# Antibody variants against a thiosulfate sulfurtransferase

The antibody Fv considered here covers a helix, the strands beside it and a loop near the C-terminus of a thiosulfate sulfurtransferase from Magnetococcales. This surface mixes small hydrophobic side chains with acidic residues and exposed backbone.

Target sequence: MLPASPHSPSNPDLHHLTAVEAYAVVQDEQVMFIDIRTEMEHYYVGHPIGVYNVPWQDYPDFAINPDFLSEVEELAQRNQHIVLICRSGHRSIDAGNFLIQHGFQRVSHVTEGFEGDKNEKHQRGLINGWRQRGLPWMQC

Starting Fv: VH: EVQLVQSGAEVKKPGASVKVSCKASGYTFTDGISHWVRQAPGQGLEWIGGIVPTIRHTIYRRKFQGRVTMTADTSTSTVYMELSSLRSEDTAVYYCARSVLHALQYWGQGTLVTVSS VL: DVQVTQSPSSLSASVGDRVTITCRSSQSLSLPNGVTYLSWYLHKPGKAPQLLIYEASKRASGVPDRFSGSGSGTDFTLTISSLQPEDFATYYCMQNLIFPSTFGQGTKVEIK

The two are predicted to dock like this:
Amino acid sequence: MLPASPHSPSNPDLHHLTAVEAYAVVQDEQVMFIDIRTEMEHYYVGHPIGVYNVPWQDYPDFAINPDFLSEVEELAQRNQHIVLICRSGHRSIDAGNFLIQHGFQRVSHVTEGFEGDKNEKHQRGLINGWRQRGLPWMQC
Amino acid sequence: EVQLVQSGAEVKKPGASVKVSCKASGYTFTDGISHWVRQAPGQGLEWIGGIVPTIRHTIYRRKFQGRVTMTADTSTSTVYMELSSLRSEDTAVYYCARSVLHALQYWGQGTLVTVSS
Amino acid sequence: DVQVTQSPSSLSASVGDRVTITCRSSQSLSLPNGVTYLSWYLHKPGKAPQLLIYEASKRASGVPDRFSGSGSGTDFTLTISSLQPEDFATYYCMQNLIFPSTFGQGTKVEIK
């Protein structure tokens, strides 16, 4: 197959997984599980057990990490299934689509993220999310 | 109300294959993991494998690796288990089950598969 | 794989008896977040298994309060406080922390 253009109709779509589904998937050792939150979020808020951290946006200006692609390439081949997780499922859409545009063939993201959505009182961890679901996690 | 309805009983000869279906209704098919569990006569429950239907990711118990194939059709809310190279010890009732969180909350009625010469 | 062992393999009891079944896991099923990946099922011939207890101690919807679960780490107990005629069945514990999910070998509760 020849790559014709960056917008080939055969490009895969980003897959959406609940946290429970993602936990089942990442138990497969052939799947690469990546936390795309900042290093500070990874360490101080906590993260799933078994996840690698490659920030999509990082301090000090929260700009897109210019090394994101190369850092993911150090962890995973283009044909390897990658599962992305962020705080609440928004950054992982952008990062996931970016990886697909750069030839990664199977990319999924955790729709509810690690901390989940805010309730009406602006509190996370009470509605959904990896941690709220009781899935394996740790923090510093 | 959540229901899992399986296909009917099957009688097969050794060496054949069987494909069992499990159709879900009254539940969001795409928000969980589908499991297959069997019970041979006089034996306990045995987990065979599972599938994440939305992306068709499968995990099989090593004992069944190479003989089992699990598939899903999200448009019909149906999951399938196919077991090939059947042996007499594969005679069992096969159940589909569904987990959303940490337990197998919903179960199909079971499908008896009999393997005899 | 995580091994899960039940005791006893069978027991005889009368209606009204207190029944206790134990389950031991080869590794801890409890995580620091407090969630425990152990569940209990009831199974009668010709019927689908029925979830009784999840997360070691929580009753599933519609399960009578004579059923209770306890334990953490590697040791778990299902208790039926006053056995009823419909409770004569085979009971299984199951771990669902690490695939492959594994069941205990079962405990058959028979009428004395």

Every structure here is predicted, and every verdict on binding comes from scoring the modelled interface rather than from measurement. Residues are numbered sequentially along each chain, not by an antibody scheme. Each mutant is made from, and compared with, the best design so far, called the template.

## 1. Heavy-chain Gly32→Asn

Heavy-chain Gly32→Asn, in CDR-H1, ranks worse than the starting design. Glycine and asparagine alike only graze target Glu21. Elsewhere, heavy-chain His102 gains packing against target Leu135, and light-chain Tyr37 against target Pro136, so the contacts do not explain the decline.

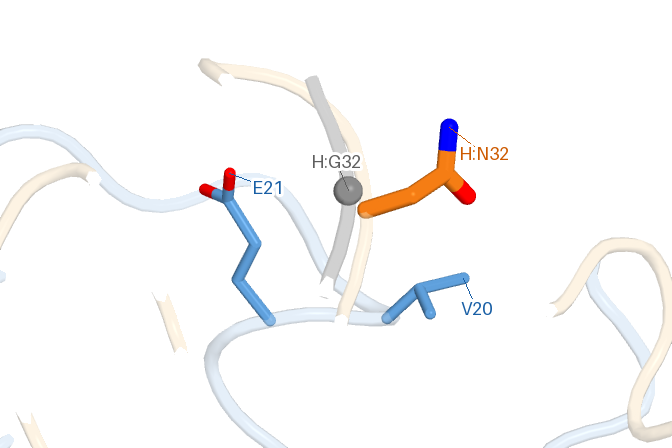
Heavy-chain Gly32→Asn beside target Val20 and Glu21, with the old residue in gray, the new side chain in orange and target residues in blue. The close-ups each come from a single predicted structure, whose polar contacts are dashed; the text counts only contacts that most of the models share.

## 2. Heavy-chain Asp31→Thr

The neighboring substitution, heavy-chain Asp31→Thr, is strongly disfavored by the calculation. The aspartate makes only glancing contact with target Glu21, and the mutant cannot be placed reliably on the target, leaving the cause unclear.

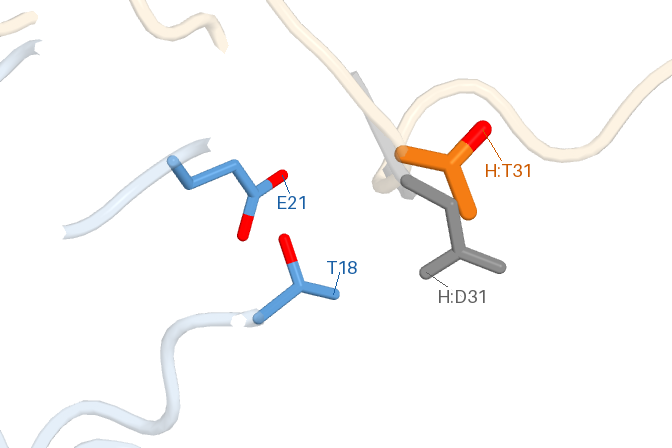
Heavy-chain Asp31→Thr with target Thr18 and Glu21.

## 3. Heavy-chain His57→Asn / light-chain Asn33→Thr

Combining heavy-chain His57→Asn in CDR-H2 with light-chain Asn33→Thr in CDR-L1 gives a mutant predicted to bind far more weakly. In the template, the histidine lies against target Val25 and Asp28 and hydrogen-bonds to the latter, while the light-chain asparagine rests on target Gly134. A shorter side chain might not reach both of the histidine's partners, but the mutant's pose is uncertain and neither substitution can be singled out.

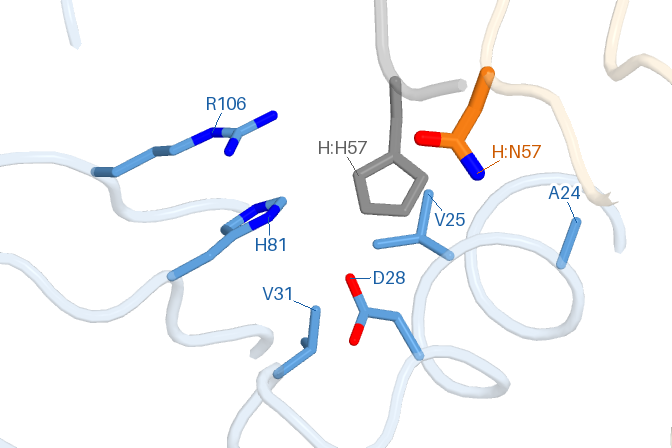
Heavy-chain His57→Asn among target residues including Val25, Asp28 and Arg106.

## 4. Heavy-chain Ser99→Gln

Heavy-chain Ser99→Gln, in CDR-H3, ranks better and becomes the template. Serine has no consistent contact with the target, whereas the longer glutamine just reaches target Val20 on the helix. It may fill a little space or support its own loop; so light a contact cannot settle which.

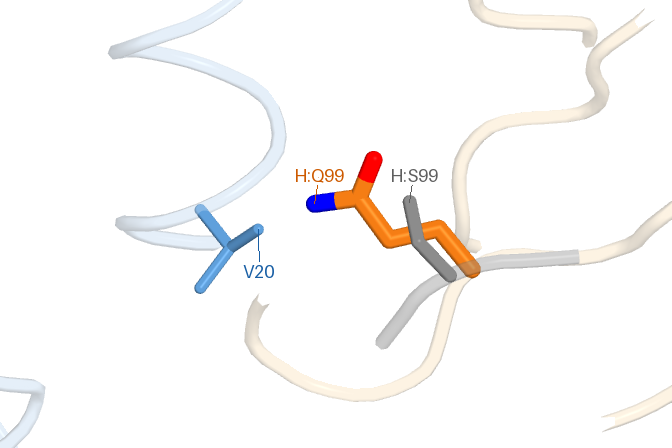
Heavy-chain Ser99→Gln near target Val20.

## 5. Heavy-chain Pro53→Thr / light-chain Tyr37→Phe

The pair heavy-chain Pro53→Thr / light-chain Tyr37→Phe is predicted to bind more tightly, and both substitutions are carried forward. At the CDR-H2 position, neither proline nor threonine steadily touches the target. In CDR-L1, removing the tyrosine hydroxyl gives up a hydrogen bond to the backbone of target Gly134, and the phenyl ring sits against target Leu135 instead. That nonpolar pairing is a plausible benefit, although the threonine could contribute indirectly through loop shape.

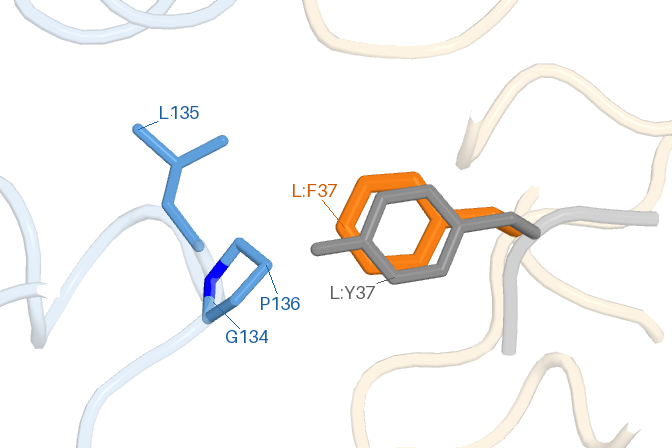
Light-chain Tyr37→Phe with target Gly134, Leu135 and Pro136.

## 6. Heavy-chain His57→Leu / His102→Tyr

With heavy-chain His57→Leu / His102→Tyr, the design is far inferior by the score. Leucine keeps the contact with target Val25 but loses the packing and hydrogen bond to target Asp28. In CDR-H3, tyrosine preserves the histidine's contact with target Leu135 and its bond to the backbone of target Arg133, and also reaches target Val20.

Meanwhile, heavy-chain Ile33 loses its packing against that valine, and light-chain Phe37 leaves target Leu135. The cost could come from the missing polar contact, from the larger ring displacing its neighbors, or both.

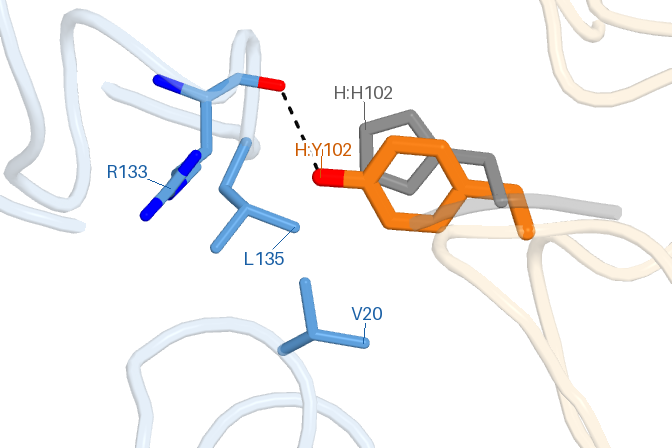
Heavy-chain His102→Tyr with target Val20, Arg133 and Leu135.

## 7. Heavy-chain Asp31→Phe

Heavy-chain Asp31→Phe is predicted to bind more weakly. Aspartate brushes target Thr18 and Glu21, while phenylalanine brushes only the glutamate. The ring seems to find no hydrophobic seat at this polar edge.

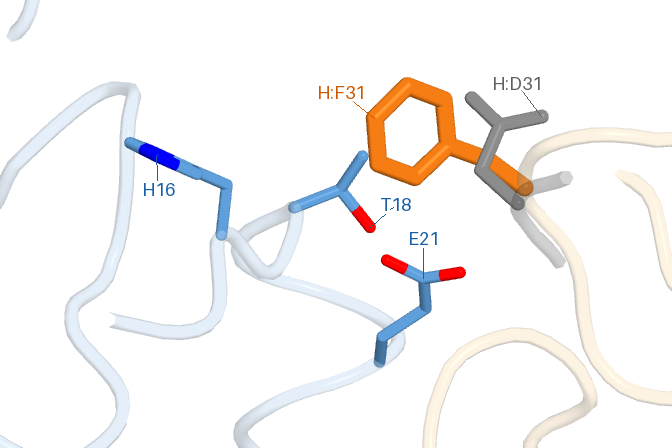
Heavy-chain Asp31→Phe with target His16, Thr18 and Glu21.

## 8. Heavy-chain Asp31→Asn / Val52→Ala

The double mutant heavy-chain Asp31→Asn / Val52→Ala ranks far worse. In the template, the aspartate lightly touches target Thr18 and Glu21, and the CDR-H2 valine leans on target Glu21 and Val25. Trimming the valine could leave a gap over the helix, but the mutant has no trustworthy pose, and replacing the aspartate alone is costly in mutants 2 and 7.

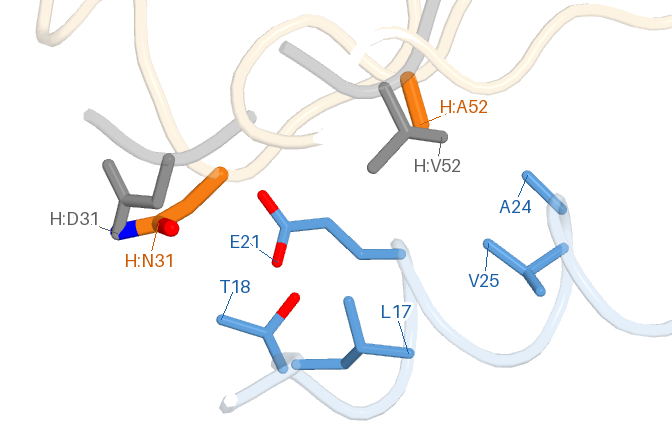
Heavy-chain Asp31→Asn / Val52→Ala with target residues including Thr18, Glu21 and Val25.

## 9. Heavy-chain Gly32→Asn

On the current template, heavy-chain Gly32→Asn ranks about the same and is not kept. Both residues hydrogen-bond to target Glu21 through their backbone. Heavy-chain Asp31 gains a hydrogen bond to target Thr18 and packing against target Val20, and heavy-chain Thr54 meets target Leu17, but light-chain Phe37 loses its packing against target Leu135. These shifts may cancel, and the contrast with mutant 1 suggests that the surrounding sequence matters.

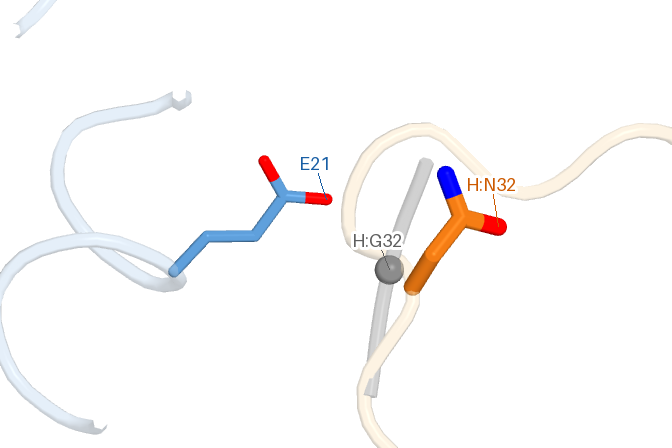
Heavy-chain Gly32→Asn beside target Glu21.

## 10. Heavy-chain Ile33→Thr

Heavy-chain Ile33→Thr, in CDR-H1, is disfavored by the calculation. Isoleucine covers target Val20 and Glu21, whereas threonine merely skims target Ala24. The smaller, more polar side chain probably buries too little of the helix face.

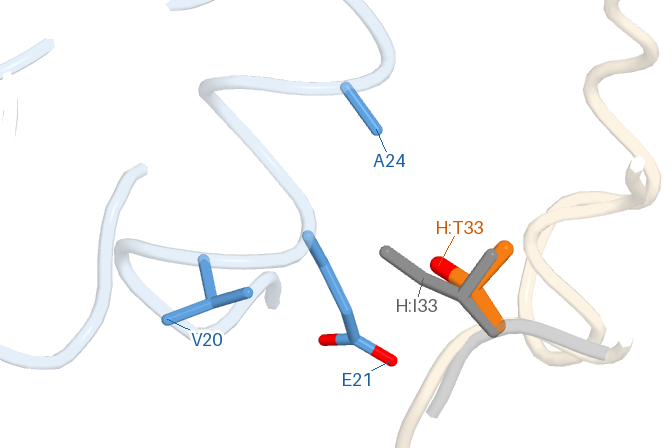
Heavy-chain Ile33→Thr with target Val20, Glu21 and Ala24.

## 11. Heavy-chain Thr54→Tyr / light-chain Asn33→Asp

Together, heavy-chain Thr54→Tyr / light-chain Asn33→Asp are inferior by the score. In CDR-H2, threonine only grazes target His16, Leu17 and Glu21, while tyrosine spreads across target His7, His15, His16 and Leu17. However, heavy-chain Ile33 loses its packing against target Glu21. The light-chain asparagine's hydrogen bond to the backbone of target Arg131 also disappears, leaving aspartate in faint contact with target Trp137.

Unlike an amide, a carboxylate cannot donate a hydrogen bond to a backbone carbonyl. The losses may outweigh the added packing, though either substitution could be responsible.

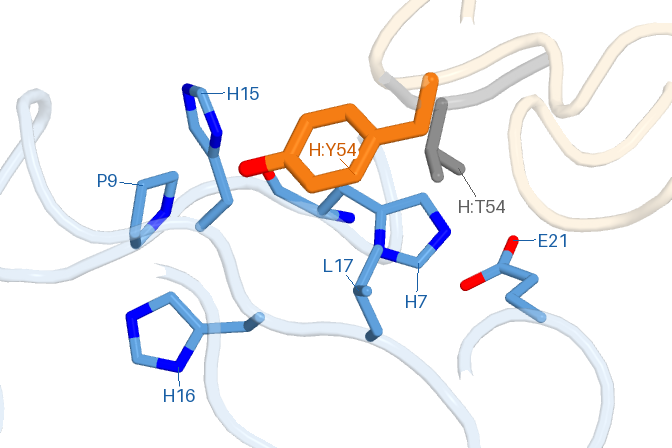
Heavy-chain Thr54→Tyr with target residues including His7, His15, His16 and Leu17.

## 12. Light-chain Leu31→Tyr / Phe99→Lys

Light-chain Leu31→Tyr / Phe99→Lys leaves predicted binding essentially unchanged, so the template stands. In CDR-L1, tyrosine retains target Pro136 as a partner and exchanges target Leu135 for Ile49. In CDR-L3, lysine loses target Ala24 but keeps the packing and backbone-mediated hydrogen bond to target Gln27. Both positions may be tolerant, or a gain at one may hide a loss at the other.

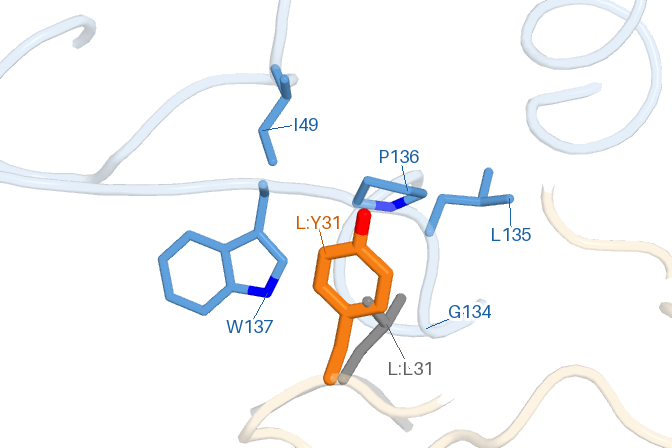
Light-chain Leu31→Tyr with target Ile49 and the loop from Gly134 to Trp137.

## 13. Light-chain Gly34→Ala

Light-chain Gly34→Ala, in CDR-L1, is favored by the calculation and joins the template. Glycine makes no lasting contact, but the added methyl rests on target Pro136. Nearby, light-chain Pro32 gains a backbone-to-backbone hydrogen bond with target Trp137 and packing against target Met138, while light-chain Asn33 bonds to the same tryptophan's backbone. Being less flexible than glycine, alanine may help hold the two loops alongside each other.

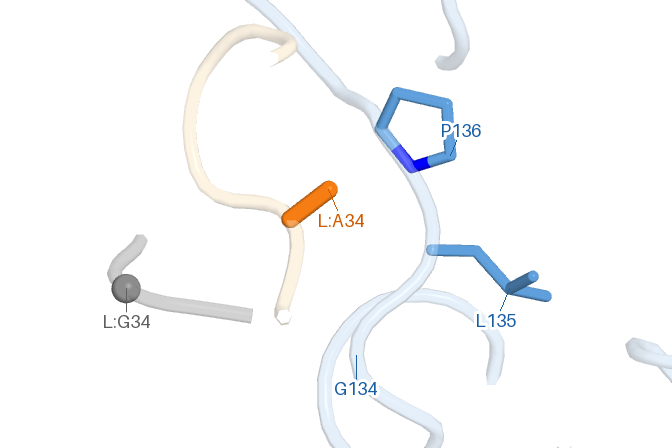
Light-chain Gly34→Ala with target Gly134, Leu135 and Pro136, the old binder superposed on the new pose.

## 14. Heavy-chain Gly32→Arg

Heavy-chain Gly32→Arg ranks about level with the template and is not adopted. Arginine keeps the backbone hydrogen bond to target Glu21, adds a salt bridge to it and bonds to the backbone of target His16. Heavy-chain Asp31 sheds its like-charge approach to that glutamate, hydrogen-bonds to target Thr18 and contacts target Val20. These apparent gains do not account for the flat result; the cost of desolvating and ordering arginine may offset them.

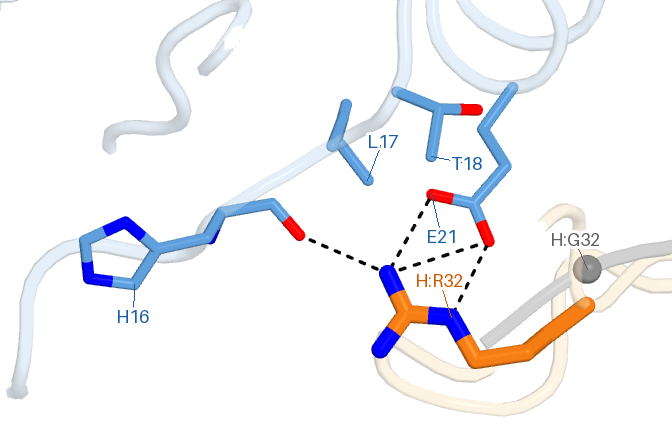
Heavy-chain Gly32→Arg with target His16, Leu17, Thr18 and Glu21.

## What the target wants from a binder

Mutant 13 is the best of the series and ranks far better than the start, with a confidently predicted interface. It carries heavy-chain Pro53→Thr / Ser99→Gln and light-chain Gly34→Ala / Tyr37→Phe.

Final Fv: VH: EVQLVQSGAEVKKPGASVKVSCKASGYTFTDGISHWVRQAPGQGLEWIGGIVTTIRHTIYRRKFQGRVTMTADTSTSTVYMELSSLRSEDTAVYYCARQVLHALQYWGQGTLVTVSS VL: DVQVTQSPSSLSASVGDRVTITCRSSQSLSLPNAVTFLSWYLHKPGKAPQLLIYEASKRASGVPDRFSGSGSGTDFTLTISSLQPEDFATYYCMQNLIFPSTFGQGTKVEIK

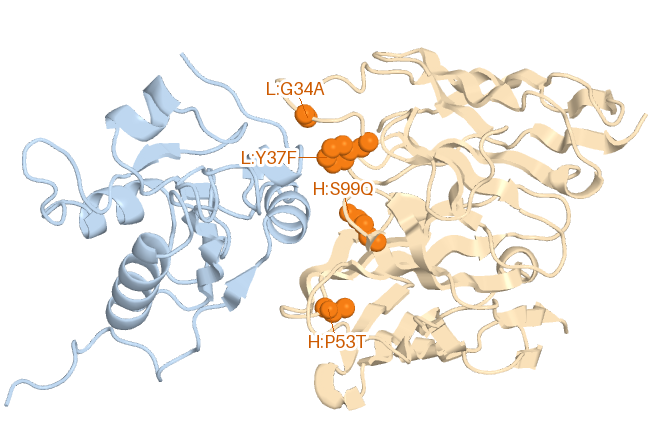
The final complex, with the target in pale blue, the binder in pale orange and side chains that differ from the start as orange spheres.

Over the target helix, the predictions favor branched hydrophobic side chains, with heavy-chain Ile33 and probably Val52 covering target Val20, Glu21 and Val25. They also prefer glutamine to serine at heavy-chain position 99. Heavy-chain His57 offers a polar ring to target Asp28, and the backbones of light-chain Leu97 and Phe99 bond to target Gln27. Heavy-chain Ile55, never varied, covers target His15 and Leu17 on the adjoining strand.

Along target Arg133 to Met138, the predictions favor compact nonpolar packing amid backbone hydrogen bonds. Light-chain Ala34 sits on target Pro136, light-chain Pro32, Asn33 and Val35 and heavy-chain His102 bond to the target backbone, and light-chain Phe37, tested only alongside heavy-chain Thr53, meets target Tyr23 and Leu135.

The calculations argue against a small polar residue at heavy-chain position 33, and against replacing heavy-chain Asp31 despite its closeness to target Glu21. Changes at heavy-chain Val52, Thr54, His57 and His102 and light-chain Asn33 warrant caution, though that evidence comes only from double mutants. Larger side chains bring no computed benefit over heavy-chain Gly32, even when they add contacts.